Our target is a non-specific protein-tyrosine kinase from Bacillales: MSKSAKRRPVIAHSHPKSPVSESYRTLRTNIQFSSVDRLCKTLMVTSSSPMEGKSTTINNLAVVYAQSNKKVLLIDADLRKPTAHHTFHLSNRYGLTDMLTSQCTLDMAVKVTDIPNLEVMTSGSIPPNPSEILASQKMTGLLEELQQRYDIVLLDTPPVLAVSDAQIIATKCDGVILVVDSGKVKRDLVQKAKNSLEFVQANLLGVVLNRIARPSGNAYYYYGNE

We start from this 81-residue minibinder: MAIRKLLDGEVPFSRGTPERFRAFLNLLDEVNEAYAAAARLERAGNEVREVVQTPEGPILHIRRPDGRYAERFERYAPRPQ

Predicted complex (target, then binder):
Amino acid sequence: MSKSAKRRPVIAHSHPKSPVSESYRTLRTNIQFSSVDRLCKTLMVTSSSPMEGKSTTINNLAVVYAQSNKKVLLIDADLRKPTAHHTFHLSNRYGLTDMLTSQCTLDMAVKVTDIPNLEVMTSGSIPPNPSEILASQKMTGLLEELQQRYDIVLLDTPPVLAVSDAQIIATKCDGVILVVDSGKVKRDLVQKAKNSLEFVQANLLGVVLNRIARPSGNAYYYYGNE
Amino acid sequence: MAIRKLLDGEVPFSRGTPERFRAFLNLLDEVNEAYAAAARLERAGNEVREVVQTPEGPILHIRRPDGRYAERFERYAPRPQ
């Protein structure tokens, strides 16, 4: 009888041939087709409420972009409940907060991962004023600099209806993905999240339906049309 | 019409155009209603073995507490608009 500590793998990396990983590759393609007006170099994810799978979505998306030979930076911009340093097994001593407060250099904030082409800027120190530092011109300037260094910059952000952080970041990004957890979230809340993003004139590229865990684990069949 | 399985980990994506967003909201309602129907049957002691989504509502294939197989159809609520 053994217990093993389970790591939270990024499925696209640990099981690249799985149907789940194929779904994220399809998502990458669909996002690319949604960016018809211009090159989308900064892309953020948000959700209407906590625990909707936004971090899982953006982490796997980062991996599938990196697997397509793109130089990828993933930024943990959820300065309130950061997770990327746990997911990728990285130090969180220096990160986005420390960059924005002039406490470190870019090379200190960005970490190389064991995944080729994928680097991560962790959140760093938890600031007392997350919205204010995210709204700063330093944040705008940082994203402009990062666009020159990476083929794509992906940002994990807080839920858009919980705090203003995601709205603020959305004004600085080329595109926004809204992640929705089926089974818990009703259409009204999704509409409110969309309205919140539209209020700041964010470029909402689309909406992702995240799967939910079923108690029984049994399969569901969807009747498609087209 | 094709019947498709909602695979563990599938990540459906809808563009943000008004028409596609409305379709996304309808899909969300359908998935939520199917999960709710399954949950009600499970609370009643059934094992929900399969859920087949149709345009009108889910068909739930269950094993009842007495071990017998049964099917339940639950019509979707009317959609807004």

The binder's first strand pairs with the target strand around Val207 and Leu209. Its first helix lies across target Val180, Arg187 and Val190, and other segments meet the target's tyrosine-rich tail. Every structure and every change in binding here is computed, not measured. Each candidate is compared with the parent sequence, our best design up to that point.

We begin in the binder's first strand, with glycine 9 to alanine and proline 12 to isoleucine. Binding is predicted to be preserved. Alanine, like glycine, only grazes target Val20 and Ser23. Isoleucine keeps the backbone hydrogen bond to target Leu209 but gives up proline's packing against it. The parent sequence stays.

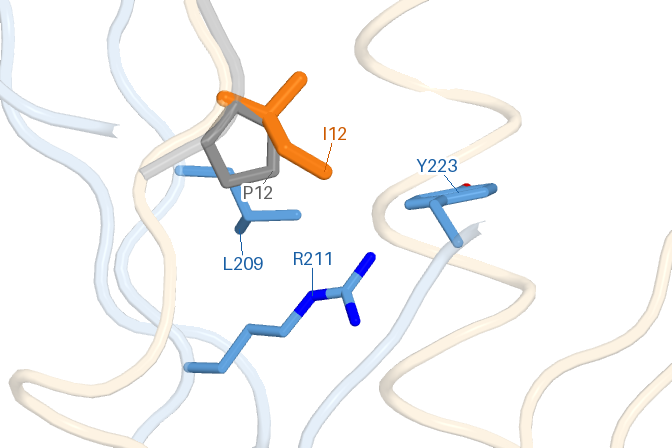
Proline 12 to isoleucine near target Leu209, Arg211 and Tyr223, with the old side chain gray, the new one orange and target residues blue. The close-ups each come from a single predicted structure, whose polar contacts are dashed; only those that persist from model to model count as bonds in the text.

Next come proline 12 to glutamate and, in the first helix, glutamate 42 to alanine. Predicted affinity stands above that of the parent sequence. Binder Glu12 keeps the backbone bond and adds a salt bridge to target Arg214, while position 42 loses its hydrogen bond to target Ser216. The pose shifts, bringing binder Glu10 against target Pro19 and Val20. The charge pair may help, though neither change is tested alone. This candidate becomes the parent sequence.

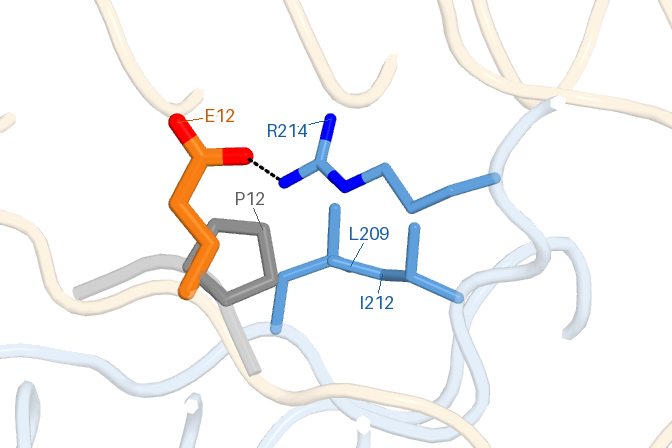
Proline 12 to glutamate, with target Leu209, Ile212 and Arg214.

Assuming the binder acquires arginine 15 to leucine, asparagine 26 to glutamate, tyrosine 69 to arginine and glutamate 71 to methionine, the modelled complex will be about as stable as before. Leu15, ending the binder's first strand, settles against target Ser34, but helix position 26 loses its hydrogen bond to target Arg187. The fourth-strand residues, 69 and 71, lose touch with target Glu226, removing a clash of like charges. Gains and losses may cancel, and we keep the parent sequence.

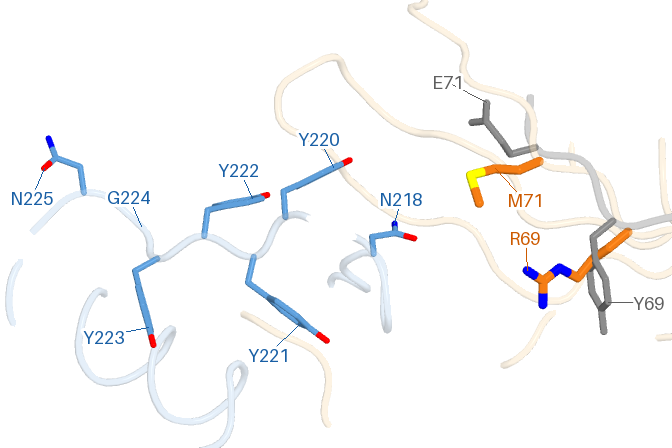
Glutamate 71 to methionine and tyrosine 69 to arginine, beside the target tail from Asn218 to Asn225.

Changing glycine 9 to glutamate and phenylalanine 13 to asparagine, both in the first strand, is likely a major setback. Binder Gly9 hardly meets the target, whereas Phe13 rests on target Leu27, Asn30, Leu205 and Gly206. A small polar amide would probably fill that largely nonpolar patch poorly, but no reliable pose emerges to confirm this. We discard both changes.

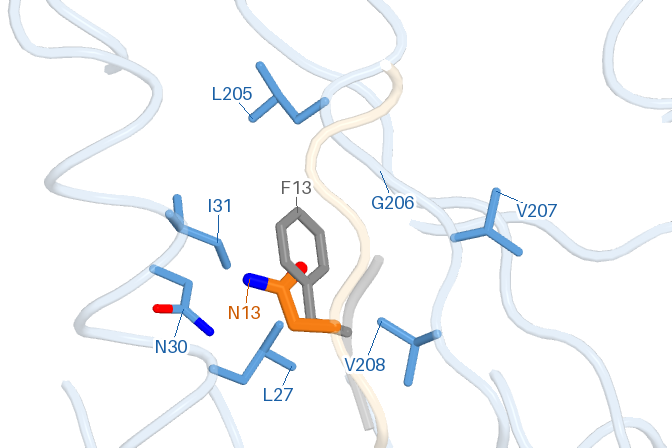
Phenylalanine 13 to asparagine, among target Leu27, Asn30, Ile31 and Leu205 through Val208.

Now, when it comes to phenylalanine 13 to isoleucine, with arginine 72 to methionine in the fourth strand, predicted binding gets worse. The pose moves, and of the ring's former partners isoleucine retains only target Asn30. Position 72 loses a faint contact with the target's tail. I infer that position 13 needs size and shape as well as hydrophobicity. The parent sequence holds.

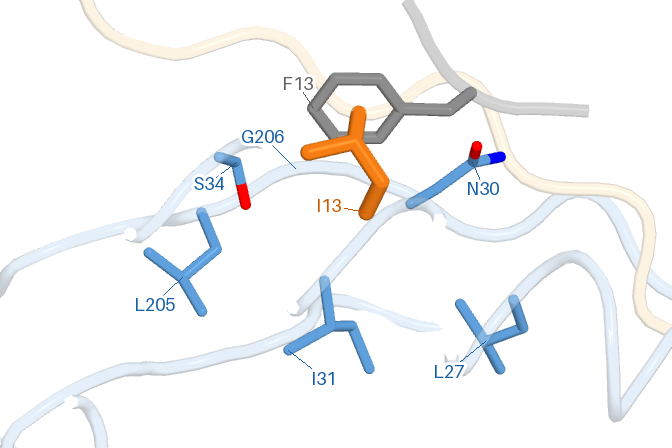
Phenylalanine 13 to isoleucine near target Leu27, Asn30 and Leu205, with the old binder laid onto the new pose.

Under arginine 15 to proline and, in the adjoining loop, glycine 16 to alanine, computed binding is essentially preserved. Proline only brushes the target, as arginine does. Alanine keeps the backbone bond to target Leu205 and adds packing on Leu204, while binder Leu27 slips off target Leu209. Neither change is adopted here.

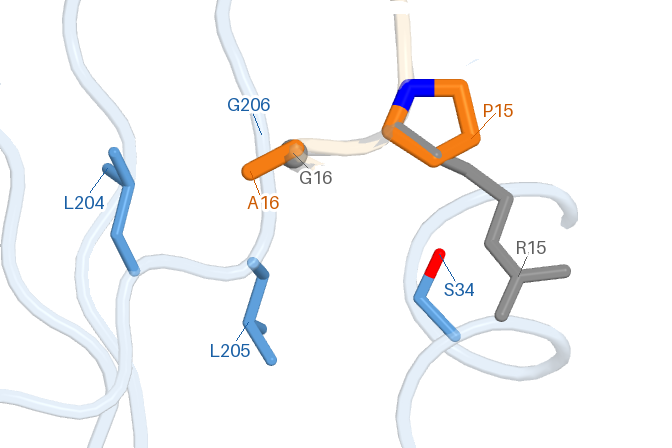
Glycine 16 to alanine and arginine 15 to proline, with target Ser34, Leu204, Leu205 and Gly206.

After two loop changes, lysine 5 to arginine and glycine 16 to aspartate, expected affinity stands level with that of the parent sequence. Arginine preserves lysine's salt bridge to target Asp181. Aspartate pairs with target Lys194 but also approaches Glu198, so attraction and repulsion may offset each other. We move on without them.

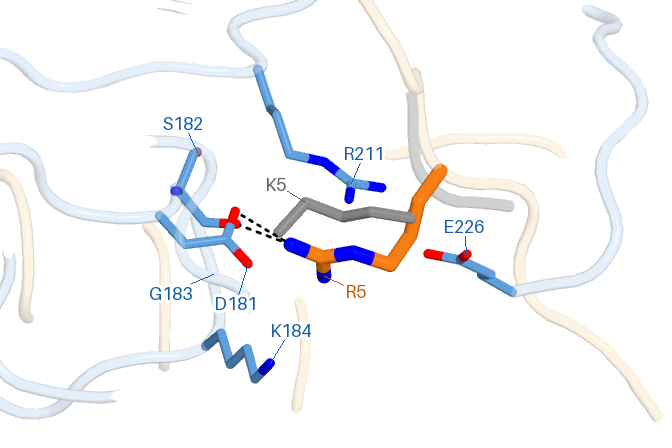
Lysine 5 to arginine, with target Asp181, Ser182 and Arg211.

Suppose the binder acquires lysine 5 to alanine, leucine 28 to methionine, asparagine 32 to threonine and isoleucine 59 to leucine. The complex is predicted to be far less stable. Alanine cannot make the salt bridge to target Asp181. In the parent's first helix, Leu28 packs against target Val180 and Lys186, and Asn32 bonds to the backbone of target Val185; third-strand Ile59 makes no lasting contact. With no trustworthy pose, we cannot apportion blame, and the candidate is dropped.

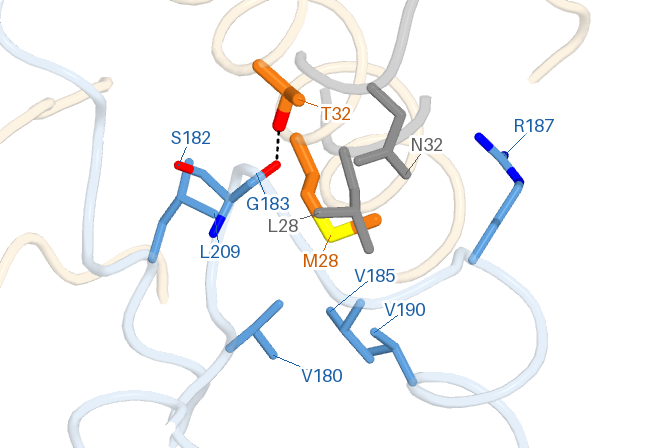
Leucine 28 to methionine and asparagine 32 to threonine, near target Val180, Gly183 and Val185.

Glycine 16 to alanine, this time with tyrosine 35 to leucine in the first helix, is likely an improvement. Alanine again meets target Leu204. As the pose shifts, position 35 trades target Gly183 for the ring of Tyr220, a natural partner for leucine, and binder Asn32 gains a hydrogen bond to the Gly183 backbone. Alanine brought no net gain earlier, which points toward leucine or the combination. This is our new parent sequence.

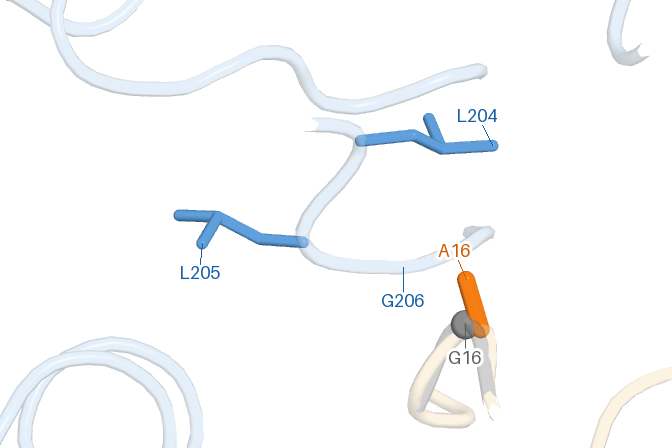
Glycine 16 to alanine, with target Leu204, Leu205 and Gly206.

With leucine 6 to alanine in the opening loop and leucine 27 to arginine in the first helix, modelled binding gets worse. Position 6 is marginal either way. At binder position 27, arginine abandons target Leu209 and puts positive charge near target Arg214, and the pose shifts. Repulsion and lost packing are plausible causes. We retain the parent sequence.

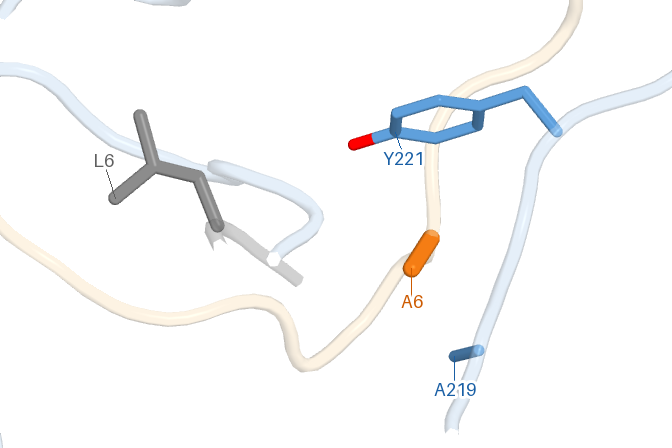
Leucine 6 to alanine near target Ala219 and Tyr221, with the old binder laid onto the new pose.

Under aspartate 29 to glutamate and leucine 35 to arginine, both in the first helix, predicted binding is impaired. Glutamate maintains the salt bridge to target Arg187. Arginine leaves target Tyr220 and hydrogen-bonds to the backbone of target Ser182 and Arg211, while binder Leu28 loses target Lys186. The new polar bonds apparently do not repay the lost packing, and we set both changes aside.

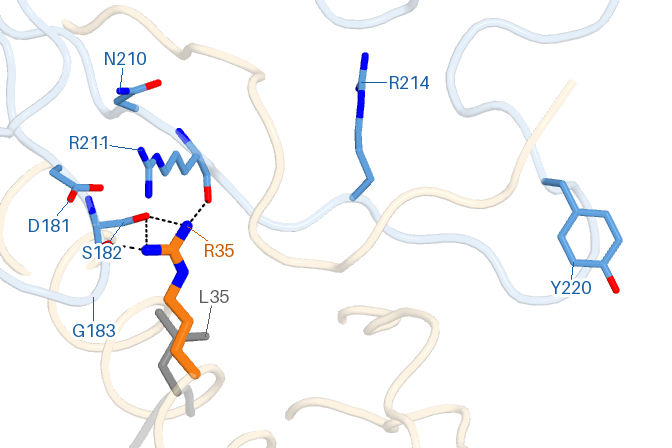
Leucine 35 to arginine, with target Ser182, Gly183, Arg211 and Tyr220.

After phenylalanine 21 to asparagine and glutamate 30 to asparagine, in the same helix, computed affinity stands far below that of the parent sequence. Binder Phe21 nestles among target Val190, Gln191, Lys194 and Val207. Asparagine hydrogen-bonds to Gln191 and Lys194 but loses both valines. Position 30 has no stable contact before or after, so the missing ring is the likelier cause. The parent sequence remains.

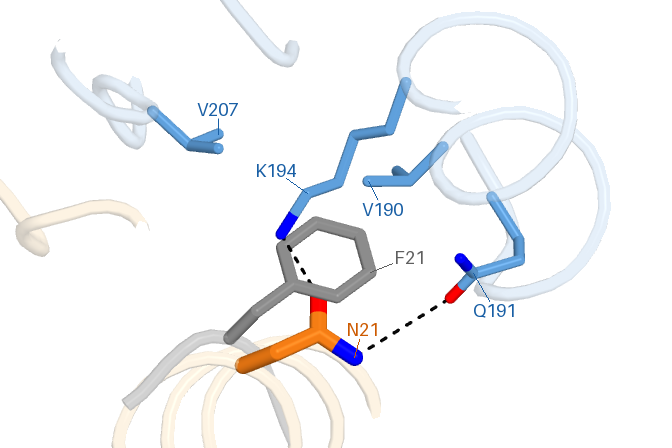
Phenylalanine 21 to asparagine, with target Val190, Gln191, Lys194 and Val207.

Assuming the binder acquires arginine 15 to proline, leucine 27 to glutamate, alanine 39 to glycine and alanine 77 to glycine, the complex should be more stable, by prediction. Proline still only skims the target, and binder Glu27 packs on target Leu209 as leucine does. Helix position 39 and loop position 77 stay out of steady contact. Less positive charge might suit this arginine-bearing surface, but the contacts do not explain the gain. We carry all four changes forward.

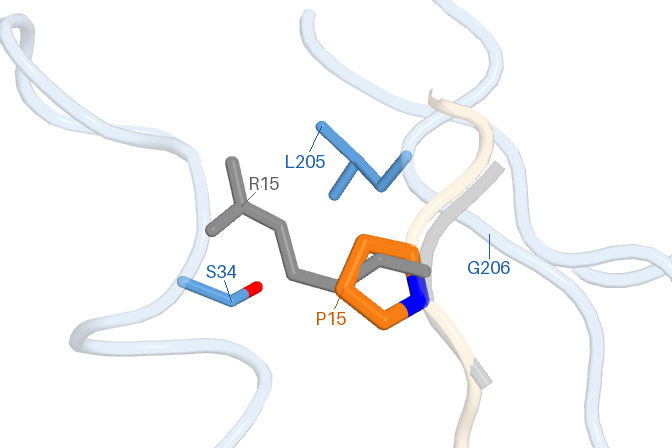
Arginine 15 to proline, with target Ser34, Leu205 and Gly206.

Combining leucine 6 to phenylalanine, glutamate 10 to proline, phenylalanine 13 to glutamate and asparagine 32 to glycine is likely a severe setback. Binder Leu6 is peripheral, but strand residue Glu10 lies against target Pro19, Val20 and Ser23, where proline could distort the binder's backbone. Position 13 swaps its ring for a charge, and glycine lacks the side chain that bonds to target Gly183 and Val185. No dependable pose is found, so these remain suspects, and we keep the parent sequence.

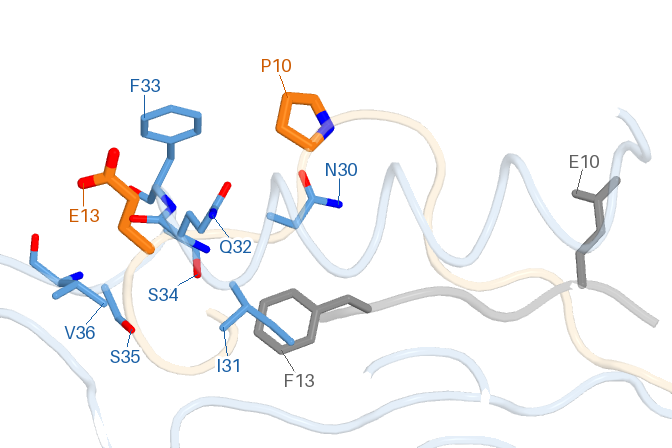
Phenylalanine 13 to glutamate and glutamate 10 to proline, laid onto the earlier design's pose, with target Asn30 through Val36.

Now, when it comes to glutamine 53 to leucine and arginine 72 to tyrosine, in the second and fourth strands, predicted binding gets worse. Neither position touches the target steadily, before or after. Yet binder Leu35 and Ala38 lose target Tyr220, and binder Pro80 loses target Arg187, suggesting an indirect effect. These changes are not kept.

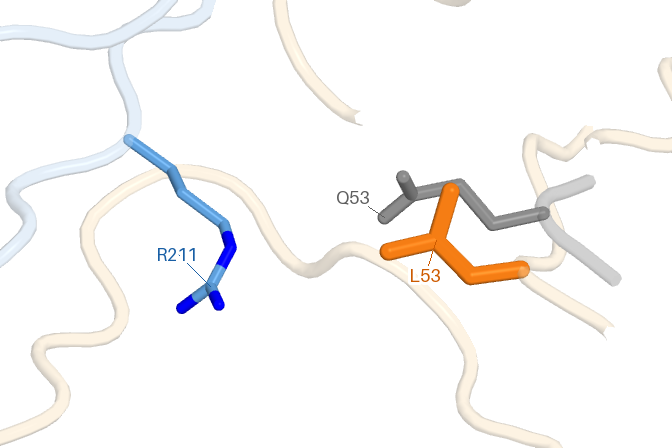
Glutamine 53 to leucine, with target Arg211.

The best design is therefore the parent sequence we now hold, carrying Glu12, Pro15, Ala16, Glu27, Leu35, Gly39, Ala42 and Gly77. It has a confidently modelled interface and is predicted to bind far better than the start: MAIRKLLDGEVEFSPATPERFRAFLNELDEVNEALAAAGRLARAGNEVREVVQTPEGPILHIRRPDGRYAERFERYGPRPQ

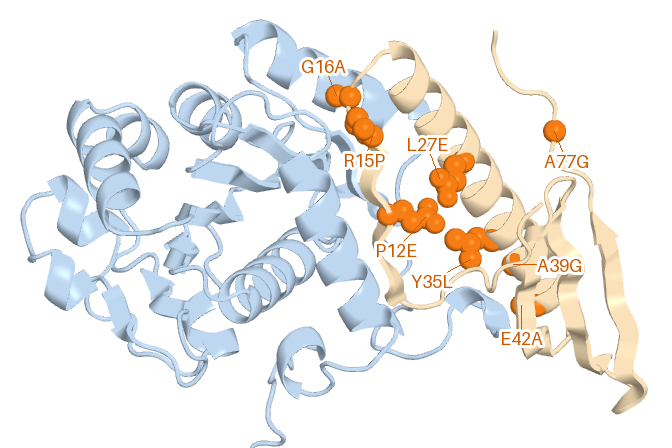
The final complex, target pale blue and binder pale orange, with side chains that differ from the start as orange spheres.

So what does this target want? The predictions favor a strand whose backbone, at binder positions 12 and 14, pairs with target Leu209 and Val207. They favor large aromatic side chains at binder 13, against target Leu27 and Leu205, and at 21, against target Val190 and Val207. Nonpolar Val11, Phe24, Leu25 and Leu28 complete the binder's packing, though their individual importance is untested.

Around that core, the best model has leucine at binder 35 on target Tyr220, a small residue at 16 on target Leu204, an acid at 29 facing target Arg187, and asparagine at 32 bonding to the target backbone. Glutamates at 12 and 27 arrive in favored candidates, although neither shows a salt bridge in the final model. The predictions argue against smaller or polar replacements for Phe13 and Phe21, against arginine at binder 27 or 35, and against assuming that residues outside the interface are free to change.